Our starting design is a nanobody modelled against platypus acyl-coenzyme A thioesterase THEM4. Every structure and binding outcome here is a computed prediction, with no assay behind it.

The target: MRVGAWYRGGLLRALLTPPPARGPARLLSGEHGMAQGPASKDYSLPNTSWGRELRGLYEQYMERCKDEAWKRLPSFCDNSMFVGTIMDPTRKDRAAAPEMSMEPPKFTQPPRLFTRSIQGDGLGFEYVTFYNSDQQKAECLFQSGPFLEGAPGFVHGGAIATMIDNLMGTCAILVSGVVMTANLNINYKSPVPLGSTVVLKSQVDRLEGRKMFISCRVHSANQKTLHVEATSLFVKLDPNKNV

The starting nanobody: QVQLVESGGGLVQAGGSLRLSCAASGRTFSILTMGWFRQAPGKEREIVGAIHRMIGLTYYADSVRGRVTISRDYAQNTVYLQMNSLKPEDTAVYYCAANTYGPWRGAKKPEAYDYWGQGTQVTVSS

Predicted complex (target, then binder):
């Protein structure tokens, strides 16, 4: 985290004090080097990049959480709870055969969730999700940053699709446990201005055996513009309990 | 199969704090929910709290709400139960449990958990 731009006169290396760590929660103590209980940054808590619309909606949704019908979901930068025995590195008995699919890839950086991979508050995906178990609904407040540009001045359609998939998948796993996405269908109605805040609302429309049908709508912060409609089919998986 | 091992139990004075650990091993990729339960002598096993390992959503029983926090360490497949302001009524054997593939709504009930640790004793003296 030394000098920024290549074009800022000279090489600027006298300034090379390491910048502070920008990791989760800014809590360096208690992370991986401590004996017990490292803390992770919750990316769905307010930061200085949140605009008035996002903060206002957040306060309204937090009021809904006070009667415990709705809960705010935390958001972390990685999905490491699923690493492990799928890619078991201790399986050395196949020395005669290639181990490509059997060994985890070696990265210079640990994996990060796609929606938390853009570093810097406000530059990428700023969002918070709320869940209502009784109504089987999940709703997300999303403020887009400048690194999500698609067409000039508008959020990339793929970024919108990512937020929709993230929200519907979160709802599906909370309602049914482990699921697989069978399809995701997105109809773009109106482009989302870059930097704006939108509200995504998902709900389970019906359950038919192991099939779960979920819909999602994306509206402007004031609810006057419908930006996107989406549907998806998820299929419940329960291999360890059914076999 | 999943193995769960609790640690961190012991004797503590009322008002004190303890941090329990639950280390998971084996097919840990299948664990969706981890829960903490406790059983006092002569009582039924009761939920203390639960955490959804993927999402991070938590639940705490009313009897401990505000005094406990569940957290996780993804690198070590470990879940923690931080207990503060301990009372003699918290004296019990504490069990870690894991649910695979199931929905969050079932996380409060022991029947929803497929794997259990051996338990660790917590004793809170007056």
């Amino acid at each position: 985290m030394r000098v920024g731009a290549w074009y800022r006169g000279g090489l600027l290396r006298a300034l090379l004090t390491p910048p502070p760590a920008r990791g989760p929660a800014r809590l360096l103590s208690g992370e991986h080097g401590m004996a017990q209980g490292p803390a992770s940054k919750d990316y769905s808590l307010p930061n200085t990049s949140w605009g008035r619309e996002l903060r206002g909606l957040y306060e309204q949704y937090m009021e809904r959480c006070k009667d415990e019908a709705w809960k705010r979901l935390p958001s972390f930068c990685d999905n490491s709870m699923f690493v492990g025995t799928i890619m078991d590195p201790t399986r050395k008995d196949r020395a005669a055969a290639p181990e490509m699919s059997m060994e985890p890839p070696k990265f210079t950086q640990p994996p990060r969730l796609f929606t938390r991979s853009i570093q810097g508050d406000g530059l990428g995906f700023e969002y918070v999700t709320f869940y209502n178990s009784d109504q089987q609904k999940a709703e997300c407040l999303f403020q887009s940053g400048p690194f999500l540009e698609g067409a000039p001045g508008f959020v990339h359609g793929g970024a919108i699709a990512t937020m929709i998939d993230n929200l519907m998948g979160t709802c599906a796993i909370l309602v049914s446990g482990v699921v697989m996405t069978a399809n995701l269908n997105i109809n773009y109605k109106s482009p989302v201005p870059l930097g704006s805040t939108v509200v995504l609302k998902s709900q389970v429309d019906r359950l038919e055996g192991r099939k779960m049908f979920i819909s999602c709508r994306v509206h402007s912060a004031n609810q006057k513009t419908l930006h996107v409609e989406a549907t998806s089919l998820f299929v419940k998986l329960d291999p360890n309990k059914n076999v | 199969q999943v193995q769960l091992v609790e640690s961190g139990g012991g004797l503590v004075q009322a008002g004190g704090s303890l941090r329990l650990s639950c280390a998971a091993s084996g097919r840990t990729f299948s664990i969706l929910t981890m829960g903490w339960f406790r059983q006092a002598p002569g009582k039924e096993r009761e939920i203390v709290g639960a955490i959804h390992r993927m999402i991070g959503l938590t639940y705490y029983a009313d009897s401990v709400r505000g005094r406990v926090t569940i957290s996780r360490d993804y690198a070590q497949n470990t879940v923690y139960l931080q207990m503060n302001s301990l009372k003699p009524e918290d004296t019990a054997v504490y069990y870690c449990a894991a649910n695979t593939y199931g929905p969050w709504r079932g996380a409060k009930k022991p029947e929803a958990y497929d794997y259990w640790g051996q338990g660790t004793q917590v004793t809170v003296s007056s």

Numbering is sequential along each chain. The nanobody gathers around a target helix bearing Thr170, Ile173 and Leu174. Its Leu32, His52, Ile55 and Trp104 pack there, while Leu57 rests on the target's Lys71 and Leu73. In CDR3, Tyr101 and Trp104 form backbone hydrogen bonds with target Val178 and Leu174, respectively, and Arg105 makes a salt bridge with target Asp134.

We mutate only the nanobody, comparing each variant with the best design so far, the parent.

## Positions 27 and 103

We begin with arginine 27 to leucine and proline 103 to asparagine. Arg27 has no steady contact, while Pro103 packs against target Ser176. The model predicts greatly impaired binding, and no reliable pose emerges. Proline may brace CDR3, but either mutation could be responsible.

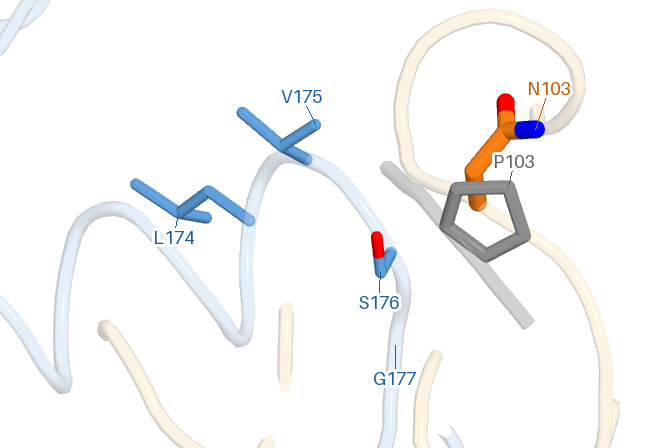
Proline 103 to asparagine near target Leu174 to Gly177, with the old side chain gray, the new orange and the target blue. These views use one predicted model apiece and draw its polar contacts as dashes; the discussion ignores those that don't recur across predictions.

## Positions 28 and 58

Next come threonine 28 to asparagine and threonine 58 to tryptophan. Thr28 makes no lasting contact, and Thr58 grazes target Lys71. This variant looks like a far worse binder in the model, which cannot place it confidently. Tryptophan's bulk is one possible cause.

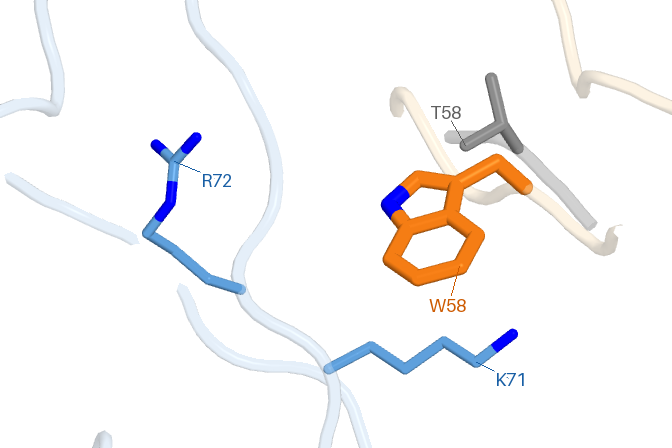
Threonine 58 to tryptophan beside target Lys71 and Arg72.

## Positions 54 and 104

Now take methionine 54 to aspartate and tryptophan 104 to phenylalanine. These residues pack on target Met81 and Leu174, respectively. The predicted outcome is a large loss of affinity, with no dependable pose. Adding charge at one greasy contact and shrinking another could both hurt.

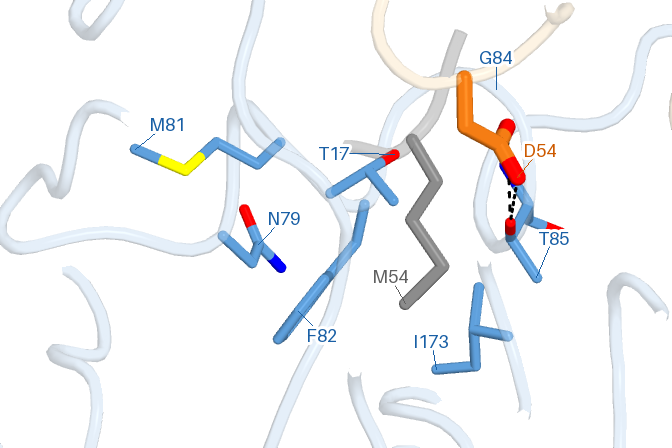
Methionine 54 to aspartate near target Met81, Phe82 and Ile173.

## Position 114

Consider aspartate 114 to arginine, at a CDR3 position without a steady contact. The computed binding call is a gain, so this becomes the parent. The pose shifts and Arg114 brushes target Asn240. The charge reversal may matter, but so light a contact explains little.

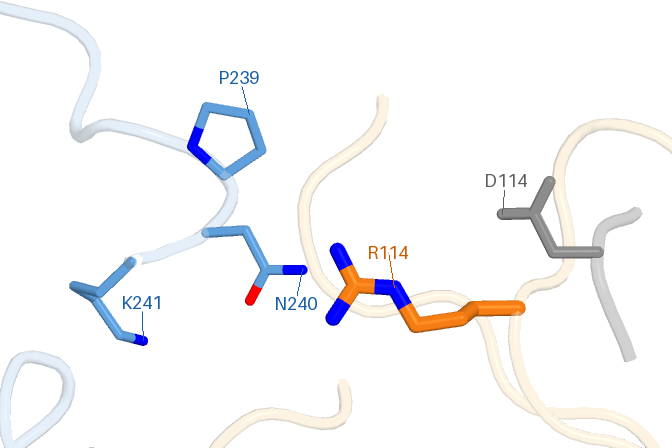
Aspartate 114 to arginine near target Pro239, Asn240 and Lys241.

## Positions 32 and 100

Here we try leucine 32 to isoleucine and threonine 100 to serine. Leu32 sits on target Ile173 and Gly177, and Thr100 skims target Val178. The model reports impaired binding, so we keep the parent. In a shifted pose, Ile32 only grazes Val178 and Ser100 loses touch. Even conservative substitutions seem able to loosen this packing.

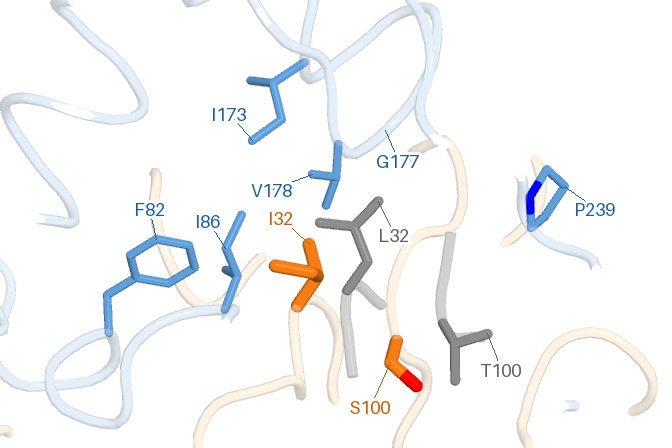
Leucine 32 to isoleucine and threonine 100 to serine, near target Ile173, Gly177 and Val178.

## Positions 53 and 58

This variant combines arginine 53 to leucine with threonine 58 to aspartate. Arg53 lightly touches target Ser80, Met81, Thr85 and Ile86, and Thr58 now has a backbone hydrogen bond with target Lys71. It looks like a better binder in the model, and we carry both forward. The pose moves, Leu53 packs on target Phe82, and Asp58 keeps the hydrogen bond. Leucine plausibly suits that hydrophobic loop and aspartate the nearby lysine, though we cannot divide the credit.

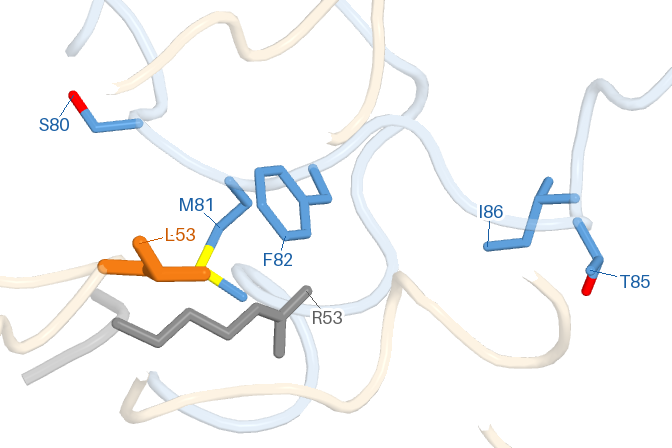
Arginine 53 to leucine beside target Ser80, Met81 and Phe82.

## Positions 53 and 102

We turn to leucine 53 to phenylalanine and glycine 102 to arginine. Leu53 lies against target Phe82, and Gly102 just reaches target Gly177. Predicted affinity falls steeply, and no convincing pose remains. Both replacements are larger, so either might crowd the interface.

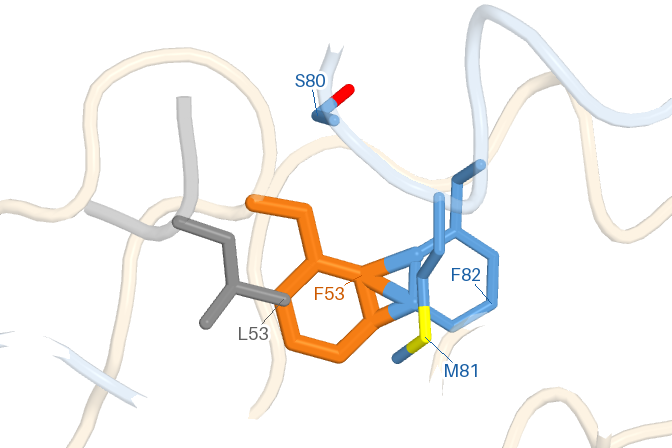
Leucine 53 to phenylalanine near target Ser80, Met81 and Phe82.

## Position 56

Next is glycine 56 to serine, where the glycine grazes target Pro74. The modelled call is a large loss. Ser56 packs on target Pro74 and Phe76, but the pose shifts and a salt bridge between nanobody Arg65 and target Glu68 disappears. The added packing does not explain the result; perhaps CDR2 needs a backbone shape that glycine adopts easily.

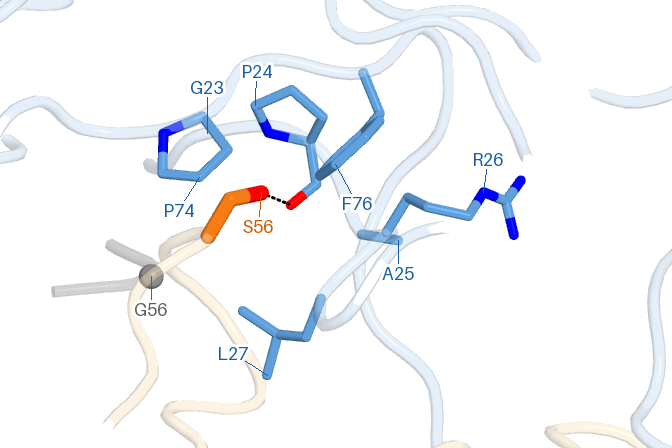
Glycine 56 to serine beside target Pro74 and Phe76.

## Positions 29 and 54

Now we pair phenylalanine 29 to serine with methionine 54 to alanine. Phe29 rests on target Gly84 and Ile86, and Met54 on target Met81 and Ile173. The model returns impaired binding. As the pose adjusts, Ser29 only skims target residues 82 to 85, and Ala54 only brushes Met81. Nanobody His52 gains packing on Ile173, apparently too little to replace two large hydrophobic side chains.

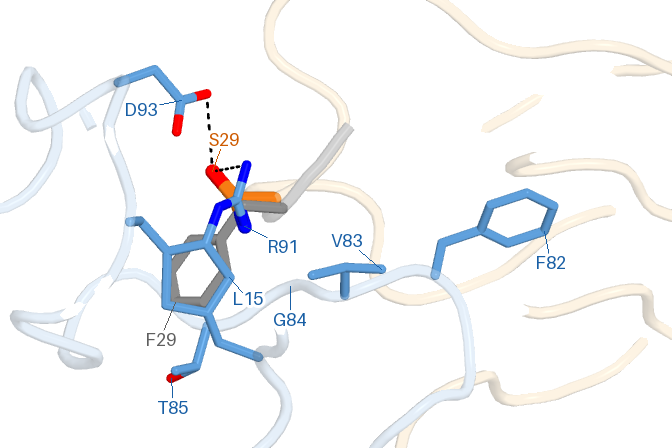
Phenylalanine 29 to serine near target Phe82, Val83, Gly84 and Thr85.

## Position 30

Take serine 30 to threonine, at a CDR1 site with no stable contact. The variant looks neither better nor worse in the prediction, and the parent stays. Thr30 also makes no steady contact, so its extra methyl group probably has little to do.

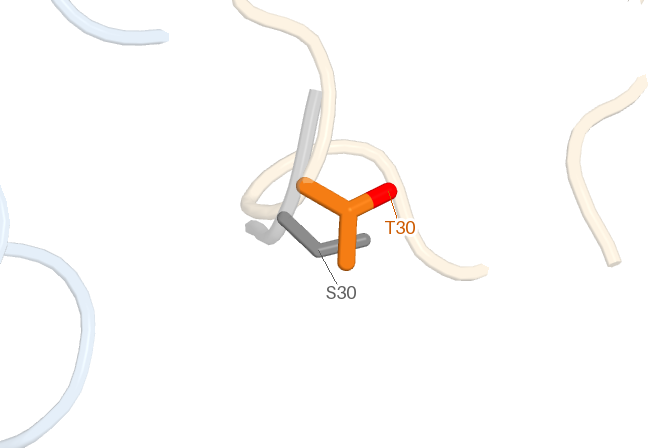
Serine 30 to threonine, with no target residue close enough to draw.

## Positions 30 and 99

We repeat serine 30 to threonine, adding asparagine 99 to leucine. Neither original residue steadily touches the target. The predicted outcome is a gain of affinity, and both mutations enter the parent. Neither new residue makes steady contact, the pose shifts, and nanobody Arg65 loses its salt bridge with target Glu68. Since Thr30 alone was neutral, Leu99 is the likely contributor, perhaps by shaping CDR3 from within.

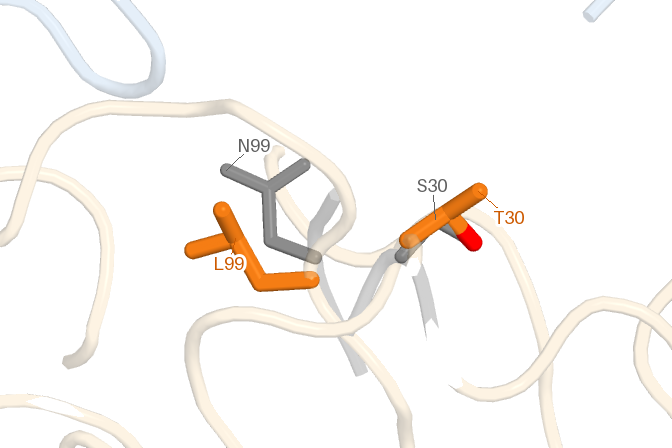
Serine 30 to threonine and asparagine 99 to leucine, with no target residue in drawing range.

## Positions 31 and 102

Here are isoleucine 31 to valine and glycine 102 to aspartate. Ile31 packs on target Phe82, and Gly102 grazes target Gly177. The computed call is a loss. Both contacts survive in a shifted pose, so they leave the decline unexplained.

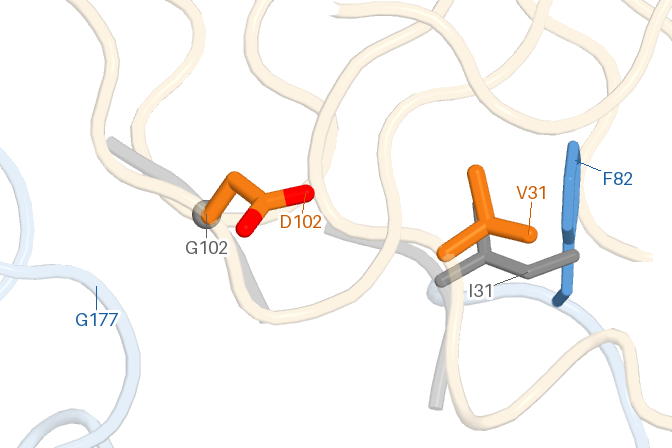
Isoleucine 31 to valine and glycine 102 to aspartate, with target Phe82 and Gly177.

## Positions 102 and 103

Consider glycine 102 to leucine with proline 103 to valine, where the old residues brush target Gly177 and pack on target Ser176, respectively. The model predicts severely impaired binding and finds no trustworthy pose. Every variant altering either residue has fared worse, suggesting that this pair shapes the loop, although neither was changed alone.

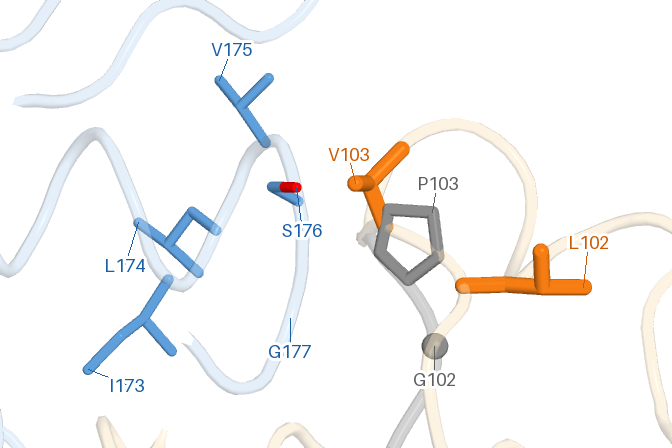
Glycine 102 to leucine and proline 103 to valine, near target Ile173 to Gly177.

## Positions 55 and 101

Next come isoleucine 55 to valine and tyrosine 101 to phenylalanine. Ile55 covers target Leu73, Thr170, Ile173 and Leu174. Tyr101 packs on target Val178, Pro239 and Val243, with a backbone bond to Val178. In the model this looks about as good as the parent, which we retain. The pose shifts, Val55 loses Ile173, and Phe101 loses Val243 but keeps the bond. Nanobody Phe29 and Met54 also shed contacts. The tyrosine hydroxyl appears dispensable.

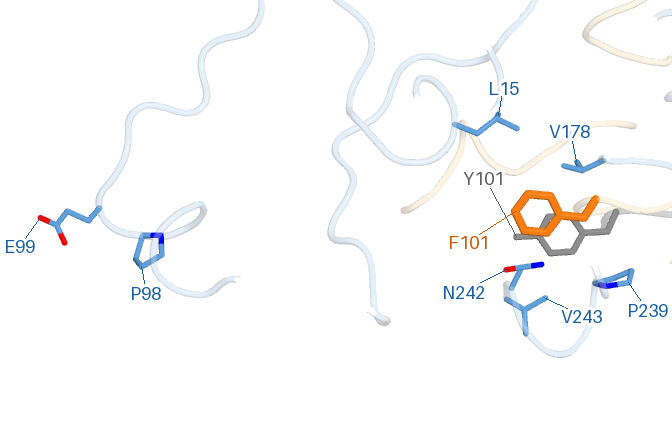
Tyrosine 101 to phenylalanine near target Val178, Pro239 and Val243.

## Positions 57 and 101

We now try leucine 57 to isoleucine and tyrosine 101 to asparagine. Leu57 touches target Lys71, Leu73 and Tyr131, while Tyr101 sits as just described. Predicted affinity rises, and this becomes the parent. Ile57 keeps Lys71 and Leu73, and Asn101 hydrogen-bonds to the backbone of target Val178 and Leu237.

In the shifted pose, nanobody Asp58 gains a salt bridge with target Lys71, Arg105 bonds to the backbone of target Ser133, and His52 packs on target Ile173. Nanobody Thr28, Phe29 and Met34 lose contacts along target residues 82 to 84. The new polar bonds may outweigh those losses, though neither mutation is isolated.

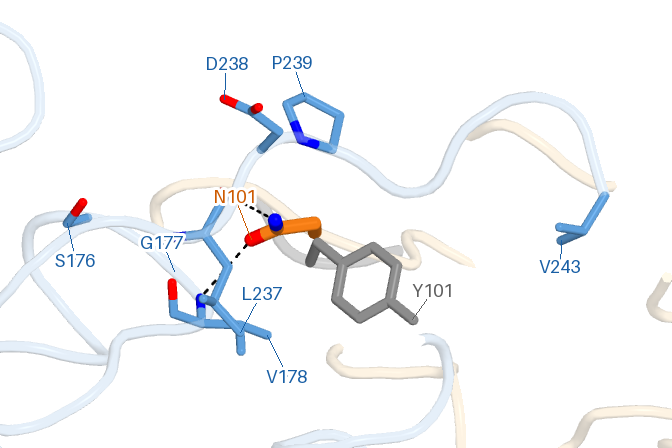
Tyrosine 101 to asparagine beside target Val178, Leu237 and Pro239.

## Position 58

Take aspartate 58 to arginine. Asp58 holds target Lys71 through both a backbone hydrogen bond and a salt bridge. The modelled call is a large loss. The pose moves and Arg58 merely grazes target Pro74, while nanobody Pro103 regains packing on target Ser176. A bulky positive residue probably suits the lysine poorly, and bulk could also explain the earlier tryptophan result.

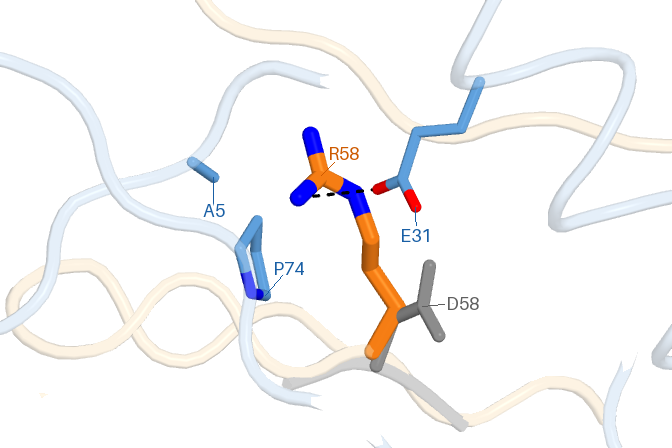
Aspartate 58 to arginine, with target Ala5, Glu31 and Pro74.

## Position 57

Here we make isoleucine 57 to proline, replacing a residue packed against target Lys71 and Leu73. The model predicts sharply impaired binding, with no credible pose. Unlike leucine or isoleucine, proline constrains the backbone and lacks an amide hydrogen, which may distort CDR2.

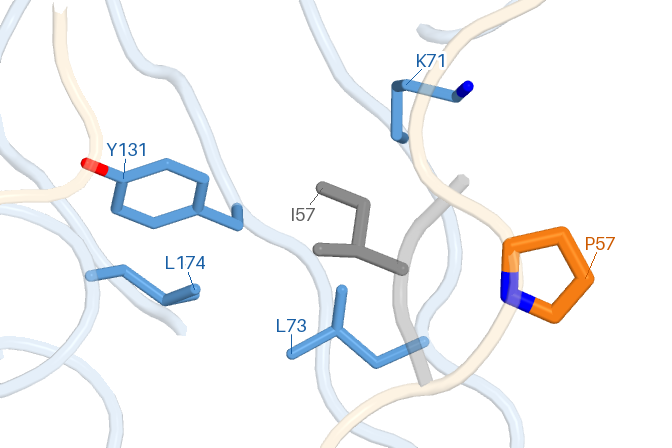
Isoleucine 57 to proline near target Lys71, Leu73 and Tyr131.

## What this target wants

The best design carries Thr30, Leu53, Ile57, Asp58, Leu99, Asn101 and Arg114. It is predicted to bind far better than the start, with a confidently modelled interface.

Its sequence: QVQLVESGGGLVQAGGSLRLSCAASGRTFTILTMGWFRQAPGKEREIVGAIHLMIGIDYYADSVRGRVTISRDYAQNTVYLQMNSLKPEDTAVYYCAALTNGPWRGAKKPEAYRYWGQGTQVTVSS

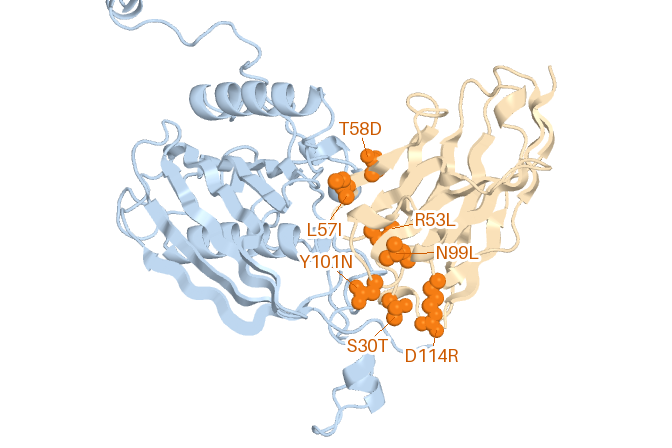
The final complex, with the target pale blue, the nanobody pale orange and the mutated side chains as orange spheres.

The predictions favor hydrophobic packing around the target's Ile173 and Leu174, supplied by nanobody Leu32, His52, Ile55 and Trp104, with an aliphatic residue at 57 against target Leu73. Target Phe82 offers another anchor, met by nanobody Leu53, Thr28 and framework Asn77.

Around that core, they favor aspartate at 58 facing target Lys71, asparagine at 101 bonding to the target backbone, and arginine at 114, which ends up against target Asn242. Leucine at 99 seems to help indirectly.

They argue against serine at 56, proline at 57 and arginine at 58, each tested alone. With less certainty, because the mutations came in pairs, they also discourage shrinking the nanobody's Phe29, Met54 or Trp104, or disturbing its Gly102 and Pro103.